Interviewer: The target is a DUF222 domain-containing protein from Actinomycetota.

Target sequence: MLLAIYLNDHLAGATVGRELSRRAAATNRDTTYGSFLDDLARDVQEDRESLLAIMRALDVRVDRLKVAGGWGAEKLGRLKLNGRLRGYSPLSRVVELEALALGVRGKLAMWRSLEMLEPQRPQLADARLSDLAARAERQLTGLEEQRLRAVAEAFG

Starting binder: KTIKEIAKEAQKEFEKEAKKSGLSDDQKSEATAIFAGLLNLAADAAEEDPDIDEDDFRSFADKQYRLYVNFILN

Folding the sequences together gives this model.
Amino acid sequence: MLLAIYLNDHLAGATVGRELSRRAAATNRDTTYGSFLDDLARDVQEDRESLLAIMRALDVRVDRLKVAGGWGAEKLGRLKLNGRLRGYSPLSRVVELEALALGVRGKLAMWRSLEMLEPQRPQLADARLSDLAARAERQLTGLEEQRLRAVAEAFG
Amino acid sequence: KTIKEIAKEAQKEFEKEAKKSGLSDDQKSEATAIFAGLLNLAADAAEEDPDIDEDDFRSFADKQYRLYVNFILN
Repeated sequence: MLLAIYLNDHLAGATVGRELSRRAAATNRDTTYGSFLDDLARDVQEDRESLLAIMRALDVRVDRLKVAGGWGAEKLGRLKLNGRLRGYSPLSRVVELEALALGVRGKLAMWRSLEMLEPQRPQLADARLSDLAARAERQLTGLEEQRLRAVAEAFG
Repeated sequence: KTIKEIAKEAQKEFEKEAKKSGLSDDQKSEATAIFAGLLNLAADAAEEDPDIDEDDFRSFADKQYRLYVNFILN
């Protein structure tokens, strides 16, 4: 089923996003970015749970190997960035905020895809997809604000 | 071979490739630990899921090995 592949690919991405947002929040706790990243990490966790609930409602099995791959991909990317920059730097923050924004944009696309399918799939009725999409839009707005602040600090 | 044996063999092969890389000793150690963590997590998942057989896991491990070698070591 093509929908199962699509949702499992997004679940793998959501797993990357969960790990990245948790680490970004921890690393930036004592900065002006800390409050936003704490809220984002909580939201990303909740949105991943919403995806899992949708997959259960649609009787879509979780691909546990693909999820493990998502976890590993996040760790690999962090290793490459930190090794190149010899630790966490103002550039690290810019790159992480950009990666988070790309991930949230992909999540928004998934919510909108599911909204298109909702008329023919009553299992989606309780998902509140328009709320999830609006939430992703707010996350993108906040991420852009933080990203531009980080750009000014890193390159300014 | 068992799923755990496949995971161990892939980890040993990755260690060999990491030695050929230009990475520092710390980077080699960390890259090896990340790959081991990934395969051990996946092996645990595969052993708990009757729909994942040995060939499924081998395919996954081979794909991850190629991705990690290409991403870190090239």

Designer: Every structure and binding outcome here is predicted rather than measured.

Interviewer: The binder's L38 rests on target A68, and its F60 on target L65 and G69. I claim L38A+F60L is predicted to bind better than our reference, the starting binder. Agree or disagree?

Designer: Disagree; it is predicted to bind worse. No reliable bound arrangement emerges. Shrinking both side chains probably removes hydrophobic packing, though their effects can't be separated.

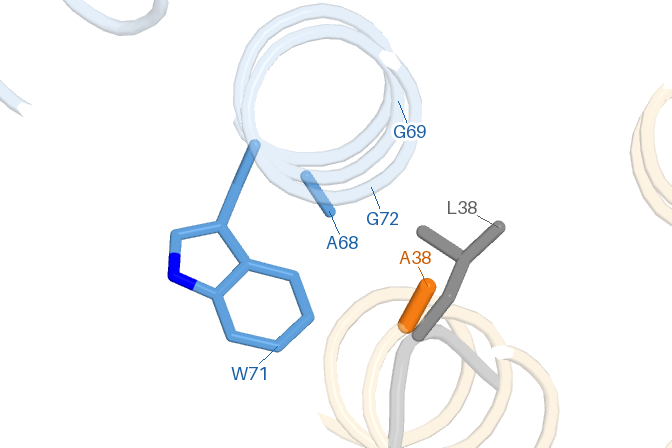
L38A is shown with target A68, G69, W71 and G72, with the old side chain gray, the new one orange and target residues blue. Dashes in these pictures mark polar contacts in a single prediction; the text counts only contacts that most of the models share.

Interviewer: Binder L38 and L41 both touch target A68. Give me a call on L38S+L41D: keep, cut, or indifferent?

Designer: Cut; predicted binding worsens. Again the binder's placement is uncertain. Serine and aspartate together may be too short and polar to cover this nonpolar patch.

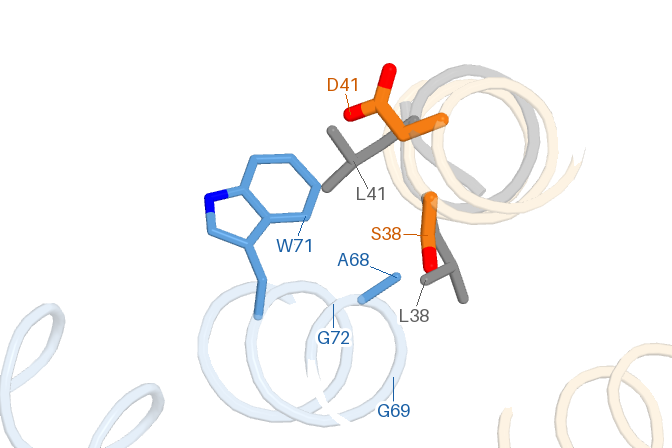
L38S+L41D is shown with target A68, G69, W71 and G72.

Interviewer: A45, on the binder's second helix, lies against target R64. Is A45V a weaker or stronger partner?

Designer: Apparently neither, as modelled, so the reference stays. Valine still meets target R64, and binder L38 picks up target W71, without evident benefit.

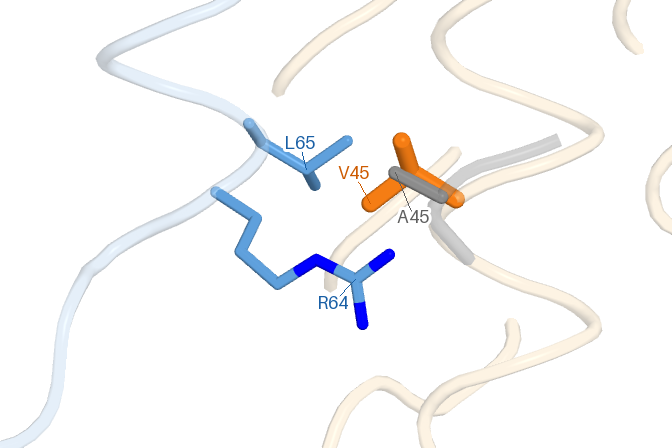
A45V is shown with target R64 and L65.

Interviewer: On that helix, I34 contacts target K75. Does I34T retain less affinity than the reference?

Designer: No, it is predicted to hold more, and becomes the reference. Threonine touches target K75 and L79. Binder L38 shifts from target A68 to W71 and G72, while binder F60 gains A68 and L41 loses it. The smaller, more polar side chain may let the helix settle differently.

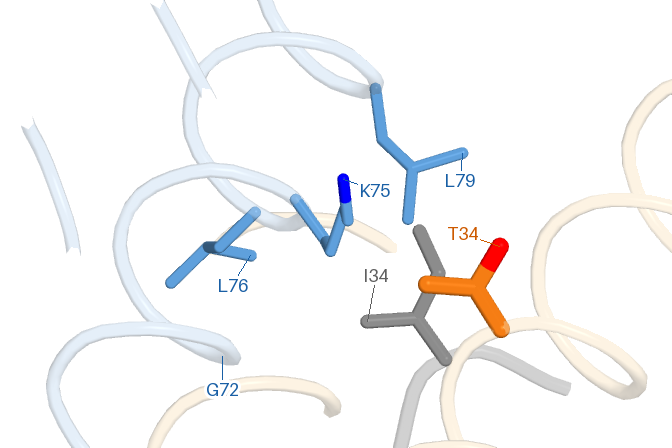
I34T is shown with target G72, K75, L76 and L79.

Interviewer: F57, on the binder's third helix, only grazes target L65. Would ordering F57W give me a better binder?

Designer: No, a worse one is expected, with no convincing docked structure. The larger ring may not fit the surrounding packing.

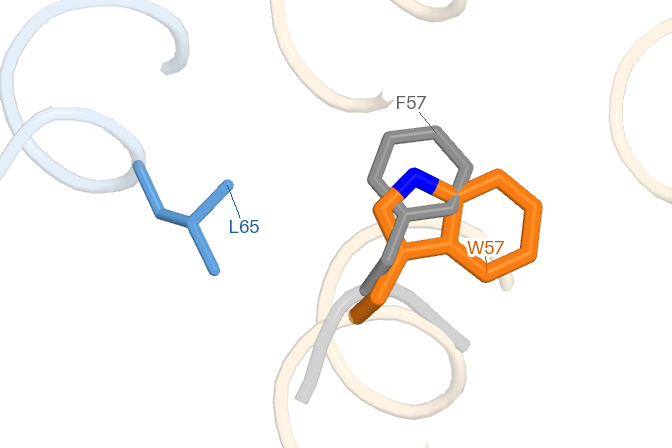
F57W is shown with target L65.

Interviewer: At that same glancing contact, indicate whether F57L raises, lowers, or preserves binding.

Designer: It lowers predicted binding. Leucine still only brushes target L65, while binder L38 and L41 return to target A68 and L41 leaves target W71. With larger and smaller replacements both losing, phenylalanine may help position the binder's helices.

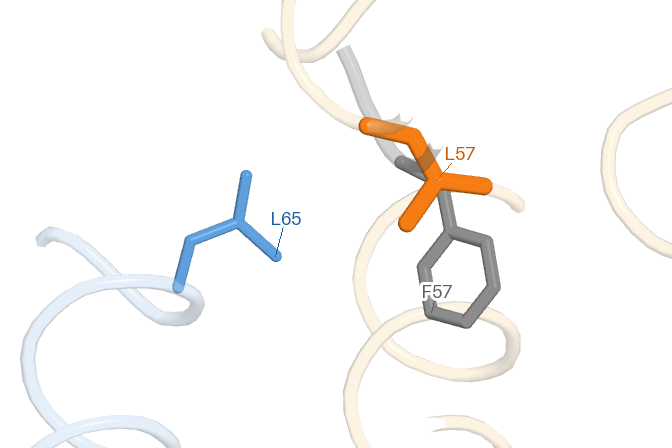
F57L is shown with target L65.

Interviewer: The binder's loop residue D51 forms a salt bridge with target R61. Its third-helix Y68 touches target L76 and L79 and hydrogen-bonds to the G72 backbone. I claim D51H+Y68W beats the reference. Agree or disagree?

Designer: Agree, it is predicted to bind better, and both replacements carry forward. Histidine stays against target R61, although the salt bridges from binder positions 49 and 51 vanish. Tryptophan covers target G72, L76 and L79, and binder L38 regains target A68. The broader ring may repay the lost hydrogen bond, but either replacement could be responsible.

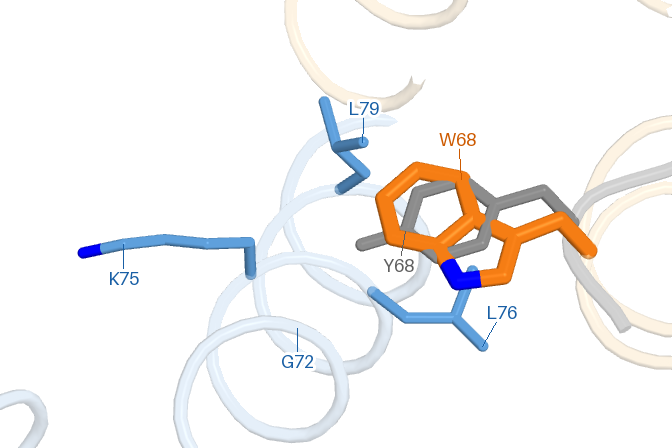
Y68W is shown with target G72, K75, L76 and L79.

Interviewer: Binder L38 now sits among target A68, W71 and G72. Your call on L38Q: keep, cut, or indifferent?

Designer: Cut; computed binding worsens. Glutamine hydrogen-bonds to the target's A68 backbone and keeps G72, but loses W71. That bond probably can't pay for burying a polar amide where leucine fits.

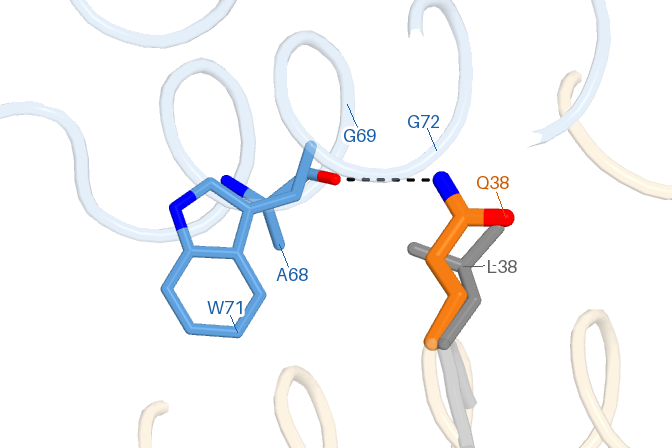
L38Q is shown with target A68, G69, W71 and G72.

Interviewer: Near the binder's end, F71 leans on target L76 and K80, with a backbone hydrogen bond to K80. Is F71L a weaker or stronger partner?

Designer: Neither, by prediction, so phenylalanine stays. Leucine loses the packing against target K80 but keeps L76 and the hydrogen bond, suggesting the ring is dispensable.

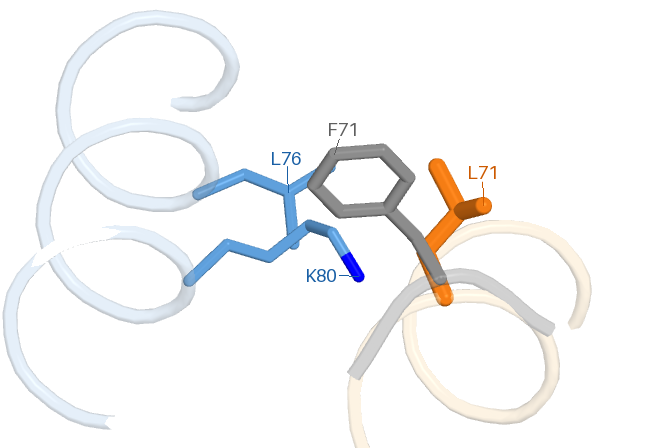
F71L is shown with target L76 and K80.

Interviewer: L41F+F71R changes that same phenylalanine along with binder L41, which touches target W71. Does this design retain less affinity?

Designer: Yes, it is predicted to retain less. F41 meets target A68 instead, and R71 keeps target L76 but loses K80. Binder F57 and W68 gain target L65 and K75 respectively, yet binder E48 loses its salt bridge to target R64. Arginine may be repelled by K80, though the pairing obscures the cause.

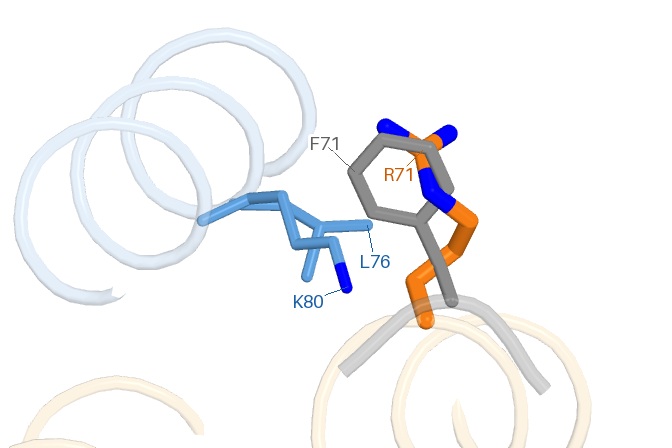
F71R is shown with target L76 and K80.

Interviewer: On the binder's second helix, G37 hardly reaches target W71, and E48 pairs with target R64. Would ordering G37I+E48K give me a better binder?

Designer: No, a worse one, as computed. Isoleucine does reach target W71, but lysine finds no lasting partner. Reversing the charge beside target R64 plausibly outweighs the added packing, although isoleucine's bulk could also hurt.

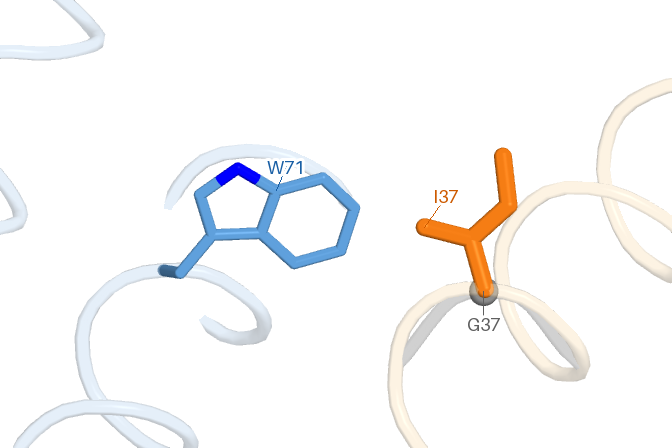
G37I is shown with target W71.

Interviewer: Earlier in that helix, E30 rests against target L79. Indicate whether E30D raises, lowers, or preserves binding.

Designer: It raises predicted binding, giving a new reference. Aspartate keeps target L79 and forms a salt bridge with target R78, which also gains a hydrogen bond to binder T34. The shorter side chain seems to place the same charge more usefully.

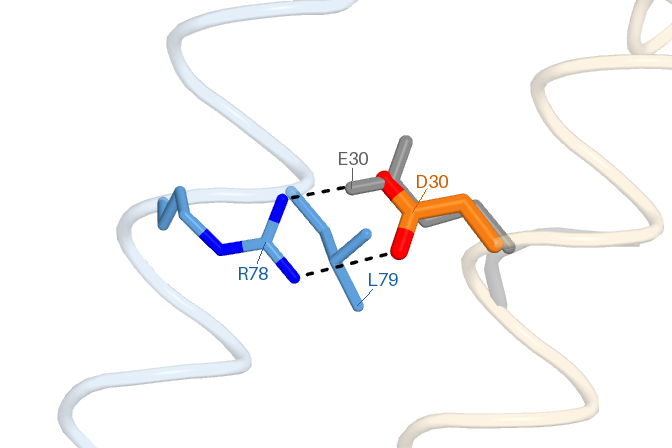
E30D is shown with target R78 and L79.

Interviewer: Besides that hydrogen bond, binder T34 touches target K75 and L79, while binder H51 lies against target R61. I claim T34I+H51S improves on the reference. Agree or disagree?

Designer: Disagree; predicted binding is far worse. Isoleucine contacts target W71, K75 and L79 but cannot hydrogen-bond to R78, and binder D30 loses both R78 and L79. Serine scarcely reaches target R61, though binder D49 regains its salt bridge there. I suspect the broken polar network, given threonine's earlier advantage, but serine may contribute.

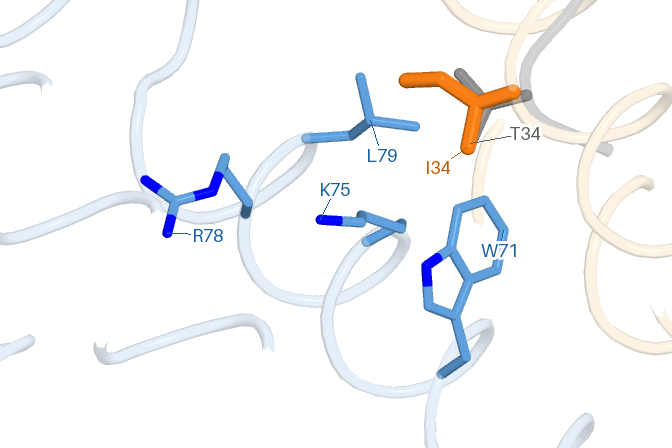
T34I is shown with target W71, K75, R78 and L79.

Interviewer: Binder G37 skims target W71, and binder L41 contacts target A68 and W71. Your call on G37A+L41K: keep, cut, or indifferent?

Designer: Keep; modelled binding improves, and this becomes the reference. Both new residues press against target W71. Alanine may steady the helix while adding a methyl group, and lysine can lay its hydrocarbon stem along the ring with its charge exposed. Neither earns the credit alone.

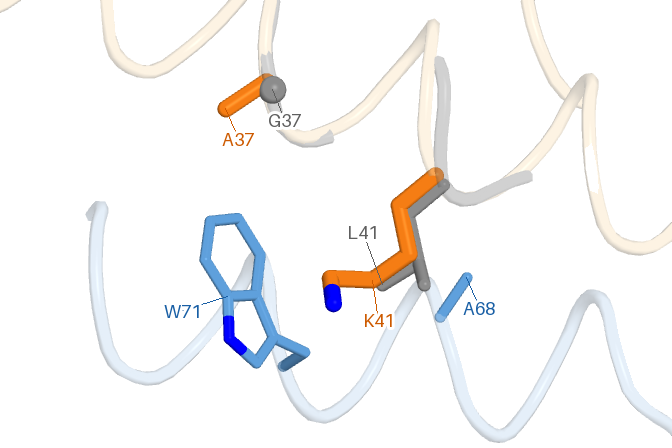
G37A+L41K is shown with target A68 and W71.

Interviewer: Binder L38 still nestles against target A68, W71 and G72, and binder E48 bridges to target R64. Is L38I+E48Y a weaker or stronger partner?

Designer: Far weaker, it appears from the prediction. Isoleucine loses target A68, and tyrosine makes no stable contact. Binder W68 slips from target G72 to K75, and binder F71 stops packing against target K80. Altered branching and a missing salt bridge may together unsettle the interface.

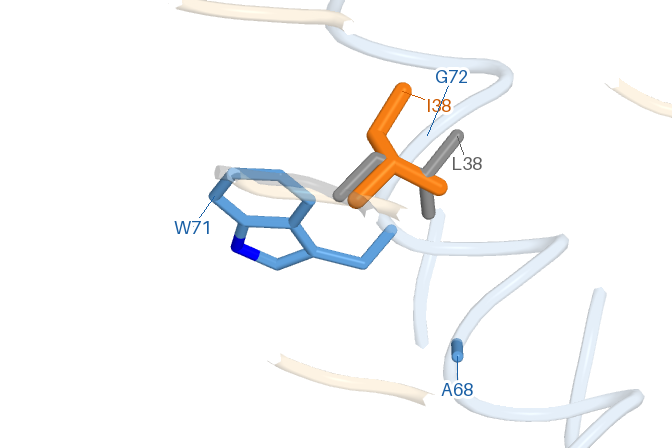
L38I is shown with target A68, W71 and G72.

Interviewer: E13, on the binder's first helix, has no consistent target contact, and binder K41 lies on target W71. Does E13K+K41R retain less affinity?

Designer: No, it is predicted to retain about the same, so the reference stands. K13 stays uninvolved. Arginine keeps target W71 but comes near the like-charged target R18, apparently with little net effect.

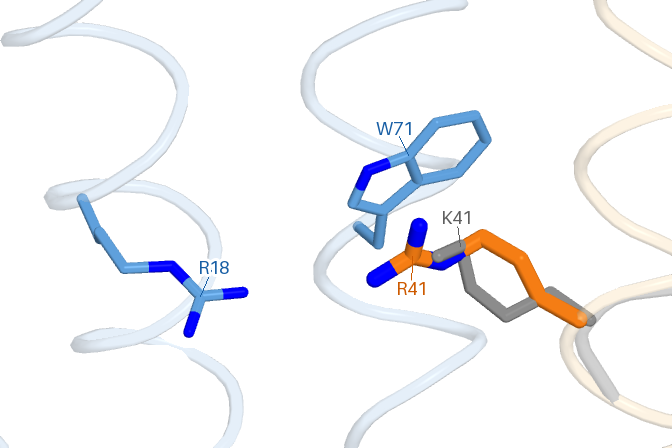
K41R is shown with target R18 and W71.

Interviewer: Which design is best overall?

Designer: The one carrying E30D+I34T+G37A+L41K+D51H+Y68W. It is predicted to bind far better than the start, with a confidently modelled interface.

Its sequence: KTIKEIAKEAQKEFEKEAKKSGLSDDQKSDATATFAALLNKAADAAEEDPHIDEDDFRSFADKQYRLWVNFILN

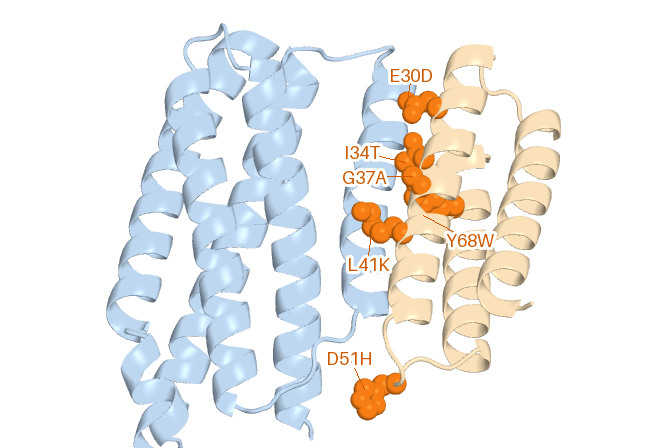
The whole final complex is shown with the target pale blue, the binder pale orange and side chains that differ from the start as orange spheres.

Interviewer: What does this target want from a binder?

Designer: The predictions favor a hydrophobic center. Binder L38 fits against target A68, W71 and G72, while binder F60 covers target L65, A68 and G69, with binder I52 also on L65. Binder L67, W68, F71 and I72 gather around target L76, and leucine serves about equally at 71. Beside target W71, they favor a small alanine at binder position 37 together with a long lysine at 41, where arginine also seems tolerated.

Around that center, they favor polar partners for the target's arginines: binder D30 and T34 for R78, binder E48 for R64, and binder H51 for R61, although histidine's contribution can't be separated from W68's.

They disfavor glutamine at binder position 38, and tryptophan or leucine at 57, despite that site's slight contact. Other replacements of binder L38, shrinking F60, giving up E48, restoring isoleucine at 34, aspartate or phenylalanine at 41, and arginine at 71 also look risky, though those warnings come from paired replacements.